Changing an antibody Fv against a bacterial GYD domain-containing protein

The target was a bacterial GYD domain-containing protein, possibly a single domain of it: MPAFITLVNFTDQGARSIKDSPERFEAYKALAEGLGVTVKSVHWTQGPYDLVLITEGPEEGAMLSALKMAQLGNVRTQTMRGYSASEMRGFVKKLG

The starting antibody Fv, numbered sequentially along each chain, was: VH: QVQLVQSGAEVKKPGASVKVSCKASGYTFTKYVIHWVRQAPGQGLEWMGYIDPEDGDTKYHQNFKDRVTMTRDTSISTAYMELSRLRSDDTAVYYCARRIAESPYFPFFAYWGQGTTVTVSS VL: DIVMSQSPSSLSASVGDRVTITCKSSQSLYDSKFGLNFLAWYQQKPGKSPKLLIYWADFRKSGVPDRFSGSGSGTDFTLTISSLQPEDFATYYCQQAYDGVTFGQGTKLEIK

Predicted complex (target, then binder):
Amino acid sequence: MPAFITLVNFTDQGARSIKDSPERFEAYKALAEGLGVTVKSVHWTQGPYDLVLITEGPEEGAMLSALKMAQLGNVRTQTMRGYSASEMRGFVKKLG
Amino acid sequence: QVQLVQSGAEVKKPGASVKVSCKASGYTFTKYVIHWVRQAPGQGLEWMGYIDPEDGDTKYHQNFKDRVTMTRDTSISTAYMELSRLRSDDTAVYYCARRIAESPYFPFFAYWGQGTTVTVSS
Amino acid sequence: DIVMSQSPSSLSASVGDRVTITCKSSQSLYDSKFGLNFLAWYQQKPGKSPKLLIYWADFRKSGVPDRFSGSGSGTDFTLTISSLQPEDFATYYCQQAYDGVTFGQGTKLEIK
């Protein structure tokens, strides 16, 4: 199952309504799960980002859930495709 | 695979009680609320209430609150709905259903039991 | 309770037809906190459990064919089937999730 790490910043709108952030995450989680995407973890963070997500699921579901959240205007995201240590060992074996 | 498997059909007389079971598998039972929905013959769907398996907390629709009791046994991943003082208009198929997600705020039912037919006749 | 009214109560259609079913709620299902409408659509075939098709008014659940789509906001919602298939003849229910749970009375879709 493809894995994704998503780094999140609140927009000005999202920051002004920060008290809603946990409930907004729960709505996102319900959306993602209905599209076959599992939320593995979520953390609100201090520093250059405001929230970090780890998800697993089909690329189409990950994209659709991200686009819906973008339409709501509370966050901006940067997403990385992740590989487990087991997957990485598989790639390493192919290097010869 | 998420599965909800319900107990078999029941025939009851007016005034009796019925207890329907719903055994869950394929997920962590305590993380998702179980709802109960019934459907009278030829009629639509009627929400009855829910139980949170983690702590046993319940919420019942006003129409049933005096007659329904929802319980669970976490050791066997099973939820129960008991309806007392049965009337002929309680004849229906009774479903258990699980939400699509863990969130208590979004009761969209992605998984349903097969249904239990309860017939109340004199 | 929020009342959910479906229209029509029944309809007949042929394979390949485009069909629309409407659902009206007695109060708005839009929650500005989420920017979402708390509305779902289900399909139910005789003797079977309901099957979730659409949630949040317009999000198709994984595994549901793309000929099914939902639209609408506030109090007025539509389920559209763009090209009917033989397996689509069933009863369709809308359901609100804004304040408790209530279902529409159903729309029976029959083969012409």

All structures and binding effects here are model predictions, and experiments might show something different.

The first candidate combined heavy I100L with light G35N/F59A. Heavy Ile100 had rested against target Gly34, light Gly35 had grazed target Leu72, and light Phe59 had lain against target Leu31, Leu35 and Lys68. Predicted binding was weaker, and the starting sequence remained the working design. The candidate could not be placed reliably on the target. Alanine may have been too small to cover the leucines, but the effects of the three changes could not be separated.

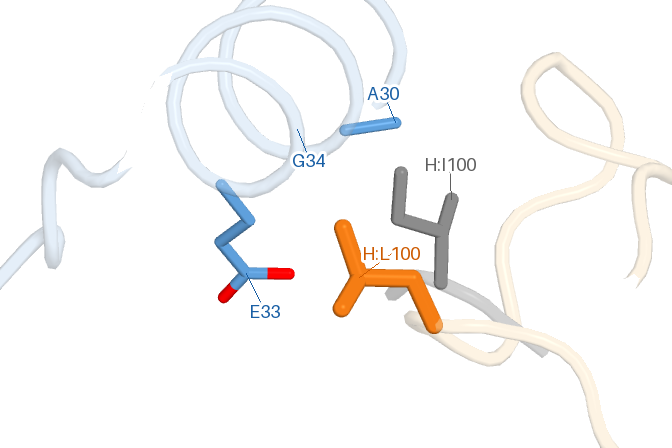
Heavy I100L is shown near target Ala30, Glu33 and Gly34, with the old side chain gray, the new one orange and target residues blue. These views use one predicted model apiece and draw its polar contacts as dashes; the text follows the consensus of the predictions, so the two can differ.

Light F59N put a small amide in place of the ring that touched target Leu31, Leu35 and Lys68. Predicted binding was about the same, and the change was not kept. The new contacts were uncertain, though the result suggested that the aromatic ring was dispensable.

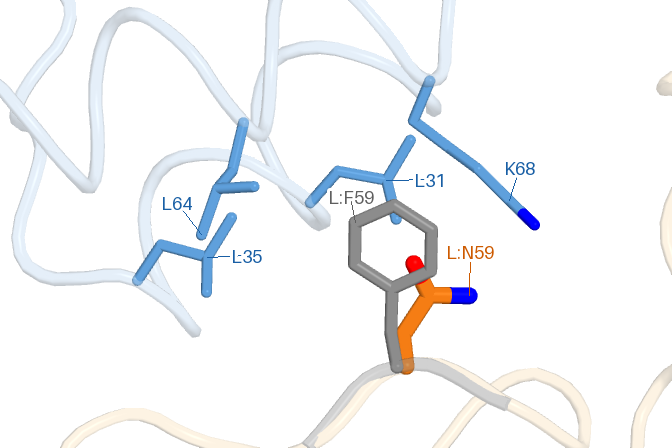
Light F59N is shown with target Leu31, Leu35, Leu64 and Lys68.

Next came heavy I100V/E102Y with light F59L. Heavy Ile100 had touched target Gly34, heavy Glu102 had formed a salt bridge with target Lys29, and light Phe59 had covered target Leu31, Leu35 and Lys68. The combination was computed to be unfavorable and was dropped. No dependable structure emerged. Tyrosine cannot preserve a salt bridge, which is one possible cause, but the other changes may also have contributed.

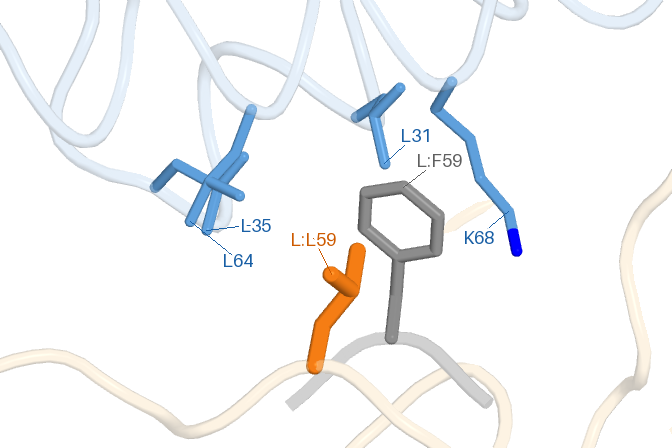
Light F59L is shown with target Leu31, Leu35, Leu64 and Lys68.

Heavy I100Q introduced a polar side chain in CDR-H3, where isoleucine had met target Gly34. It weakened predicted binding, so isoleucine stayed. Glutamine's position was unresolved. Glycine leaves a bare patch on a helix, and a nonpolar side chain probably covers it better than an amide that needs hydrogen-bond partners.

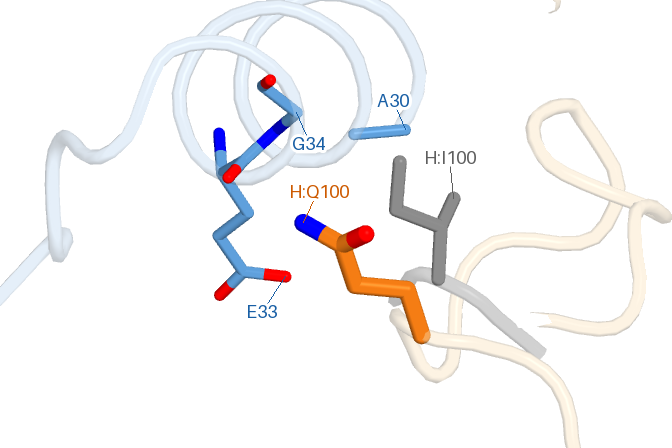
Heavy I100Q is shown beside target Ala30, Glu33 and Gly34.

Light Y55Q replaced a framework tyrosine that lay against target Leu31 and Gly34 and hydrogen-bonded to the backbone of that leucine. This change was computed to be unfavorable and was set aside. The modelled complex was unreliable, but glutamine probably could not reproduce the tyrosine's combination of reach and flat packing surface.

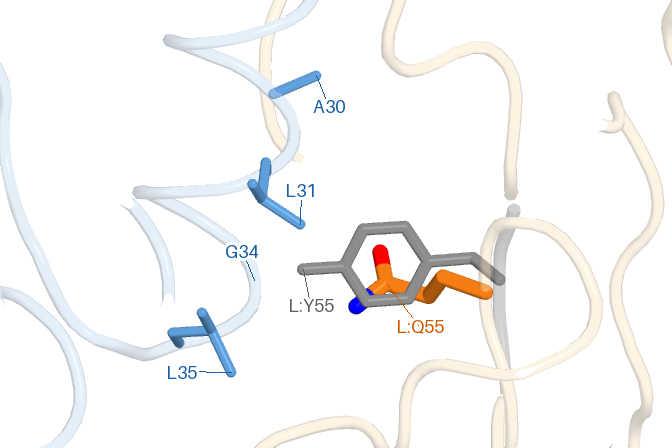
Light Y55Q, overlaid on the earlier design's pose, is shown with target Ala30, Leu31, Gly34 and Leu35.

Heavy F106N exchanged the CDR-H3 ring spanning target Glu26, Ala27 and Ala30 for asparagine. Predicted binding was weaker, and phenylalanine was retained. No contacts could be assigned with confidence. Small alanines leave room on a helix for a broad nonpolar group, a space that asparagine would probably fill poorly.

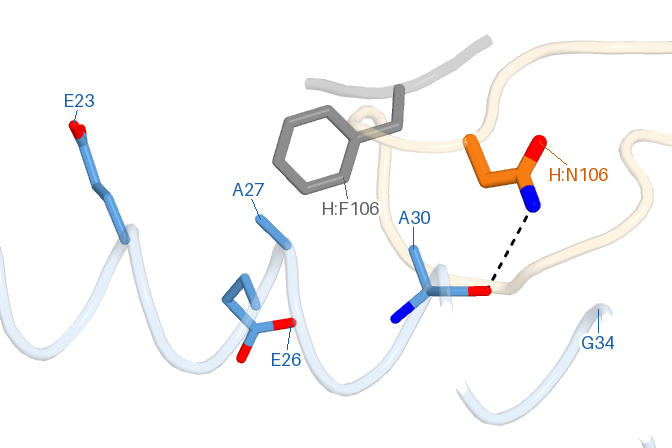
Heavy F106N is shown with target Glu23, Glu26, Ala27, Ala30 and Gly34.

Heavy I100L was then tried alone, altering the isoleucine next to target Gly34. Predicted binding was stronger, and this became the working design. Leucine kept the same contact, while light Trp56 lost its contact with target Ala30. These contacts did not explain the gain, although leucine's different branching may have fitted better. The result suggested that the light-chain changes had masked a useful change in the first candidate.

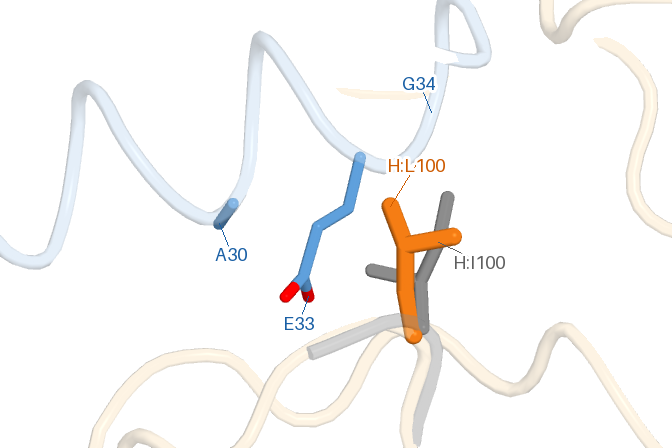
Heavy I100L is shown with target Ala30, Glu33 and Gly34.

Heavy E102S put serine in place of the CDR-H3 glutamate paired with target Lys29. The change was computed to be strongly unfavorable and was discarded. Although the candidate had no trustworthy placement, loss of the salt bridge was the likely cause, since serine is both short and uncharged.

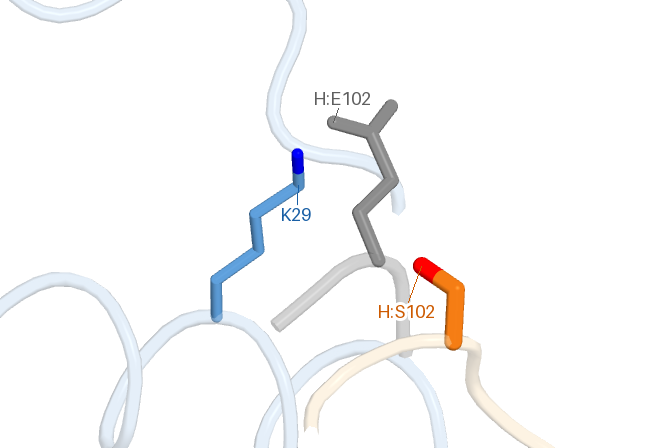
Heavy E102S is shown with target Lys29.

Heavy Y105L altered a CDR-H3 tyrosine that only brushed target Glu23. Predicted binding weakened, leaving the working design as it was. The new arrangement was uncertain, and so marginal a contact offered little explanation.

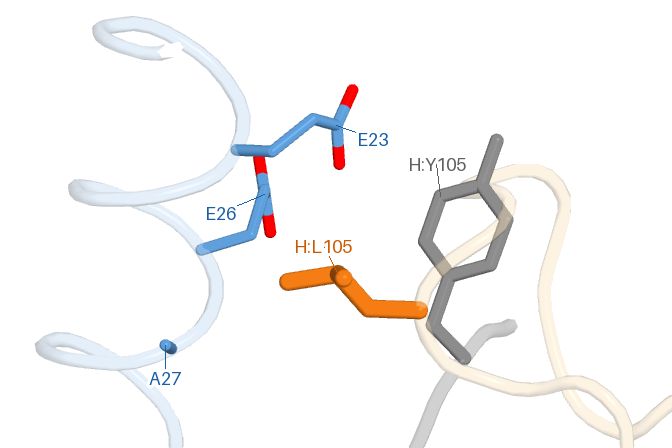
Heavy Y105L is shown near target Glu23, Glu26 and Ala27.

Another candidate joined heavy Y105E/F109L to light F59V. Heavy Tyr105 had skimmed target Glu23, heavy Phe109 had made no lasting target contact, and light Phe59 in CDR-L2 at this stage touched target Leu31 and Lys68. The set was computed to be favorable, and all three changes were carried forward. Light Val59 met target Leu35 as well as Leu31 and Lys68, while neither new heavy residue held a steady contact. Light Leu36 also gained a contact with target Leu72, and heavy Ser103 lost one with target Glu26. Compact valine may have suited the leucine patch, or the heavy changes may have reshaped their loop, but no single change could be credited.

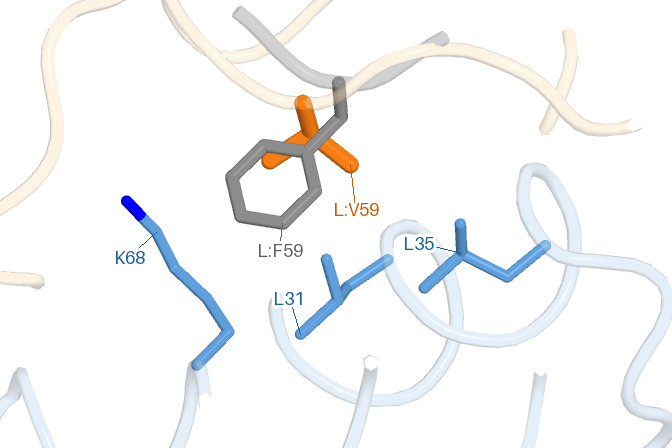
Light F59V is shown with target Leu31, Leu35 and Lys68.

Light K61R swapped one positive side chain for another in CDR-L2, where lysine touched target Gly34. Predicted binding was essentially unchanged, so lysine stayed. Arginine made the same contact, and its larger charged group apparently found nothing more to engage.

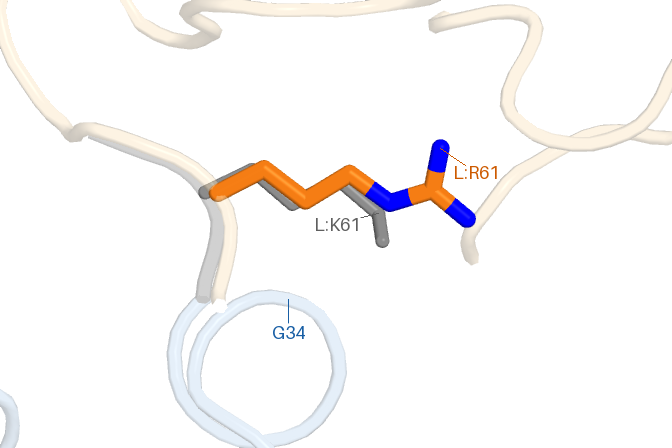
Light K61R is shown beside target Gly34.

Light G35Q added a side chain to the CDR-L1 glycine that just reached target Leu72. The result was stronger predicted binding, and the change entered the working design. Glutamine lay against target Leu72 and formed hydrogen bonds to its backbone and to target Asn74. Elsewhere, heavy Phe106 regained contact with target Ala30, and light Phe34 lost contact with target Arg24. Glutamine probably helped by bridging a gap and bringing its amide to polar partners.

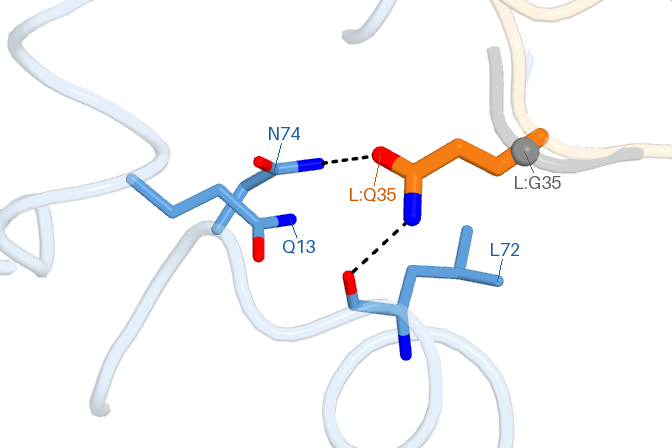
Light G35Q is shown with target Gln13, Leu72 and Asn74.

Heavy F106Y and light Y55D/W56M altered three aromatic residues together. Heavy Phe106 had covered target Glu26, Ala27 and Ala30. Light Tyr55 had touched target Leu31 and Gly34 and made its backbone hydrogen bond, and light Trp56 had rested on target Ala27 and Leu31. Predicted binding was far weaker, and none of the changes was kept. The structure was too uncertain to interpret. Removing two rings and placing a charge beside a nonpolar surface was plausibly costly, though each change's share was unknown.

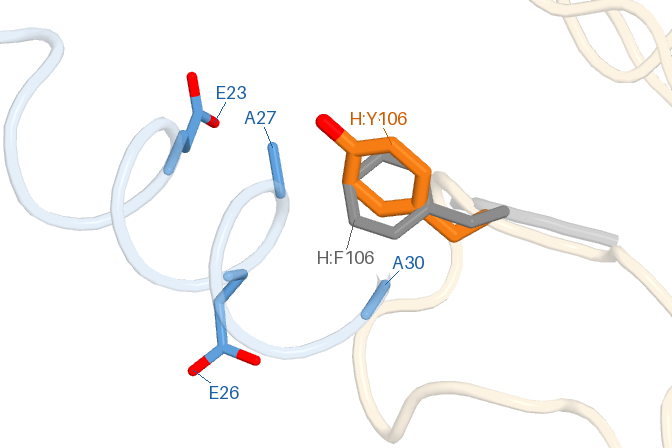
Heavy F106Y is shown with target Glu23, Glu26, Ala27 and Ala30.

Heavy F106I was combined with light K33R/Y55N. Heavy Phe106 and light Tyr55 had the contacts just described, while light Lys33 in CDR-L1 touched target Asp20 and formed a salt bridge with target Glu23. This candidate was computed to be highly unfavorable and was dropped. Heavy Ile106 reached target Glu26 and Ala27 but not Ala30, light Arg33 kept only target Asp20, and light Asn55 had no stable partner. Among other shifts, heavy Tyr32 lost a hydrogen bond to target Glu33. Together these losses probably outweighed the contacts gained by heavy Ser103 with target Glu26 and by light Lys61 with target Gly34.

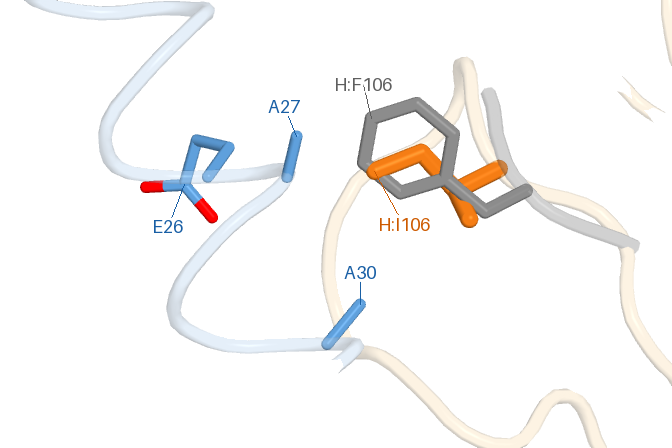
Heavy F106I is shown with target Glu26, Ala27 and Ala30.

Light F34R placed a positive charge where a CDR-L1 ring had lain against target Glu23 and Ala27. Predicted binding was weaker, so phenylalanine remained. Arginine kept both contacts and added a salt bridge to target Glu23, but light Lys33 stopped packing against that glutamate. A second positive group may have competed for the same partner, adding too little to make up for the ring.

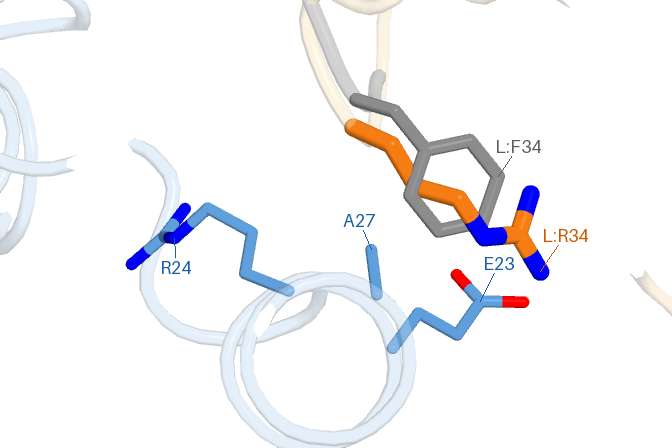
Light F34R is shown with target Glu23, Arg24 and Ala27.

The best design overall carried heavy I100L/Y105E/F109L and light G35Q/F59V. Its predicted binding was far stronger than that of the starting design, and its interface was modelled with moderate confidence.

Its sequence was: VH: QVQLVQSGAEVKKPGASVKVSCKASGYTFTKYVIHWVRQAPGQGLEWMGYIDPEDGDTKYHQNFKDRVTMTRDTSISTAYMELSRLRSDDTAVYYCARRLAESPEFPFLAYWGQGTTVTVSS VL: DIVMSQSPSSLSASVGDRVTITCKSSQSLYDSKFQLNFLAWYQQKPGKSPKLLIYWADVRKSGVPDRFSGSGSGTDFTLTISSLQPEDFATYYCQQAYDGVTFGQGTKLEIK

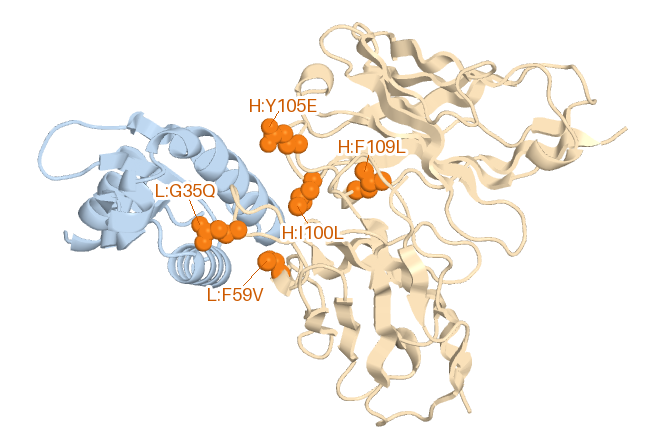
The final complex is shown with the target pale blue, the binder pale orange and side chains that differ from the start as orange spheres.

The predictions favored nonpolar cover over the target's helical surface from Ala27 to Leu35. Single changes supported leucine at heavy 100 and the rings of heavy Phe106, light Phe34 and light Tyr55, the last also supplying a hydrogen bond to the target backbone. Light Trp56 and Val59 completed this cover, though their contributions were never isolated, and light 59 did not appear to need a ring. Heavy Glu105 and Leu109 were supported only as part of a set, and the former ended up near the like charge of target Glu23.

Around that surface, the predictions favored well-matched polar partners: glutamate at heavy 102 for target Lys29, and glutamine at light 35 for target Leu72 and Asn74. The best design also paired light Lys33 with target Glu23 and light Asp58 with target Lys68. The predictions argued against removing the heavy Glu102 salt bridge, putting amides at heavy 100, heavy 106 or light 55, and trading the ring at light 34 for a charge whose partner was already engaged.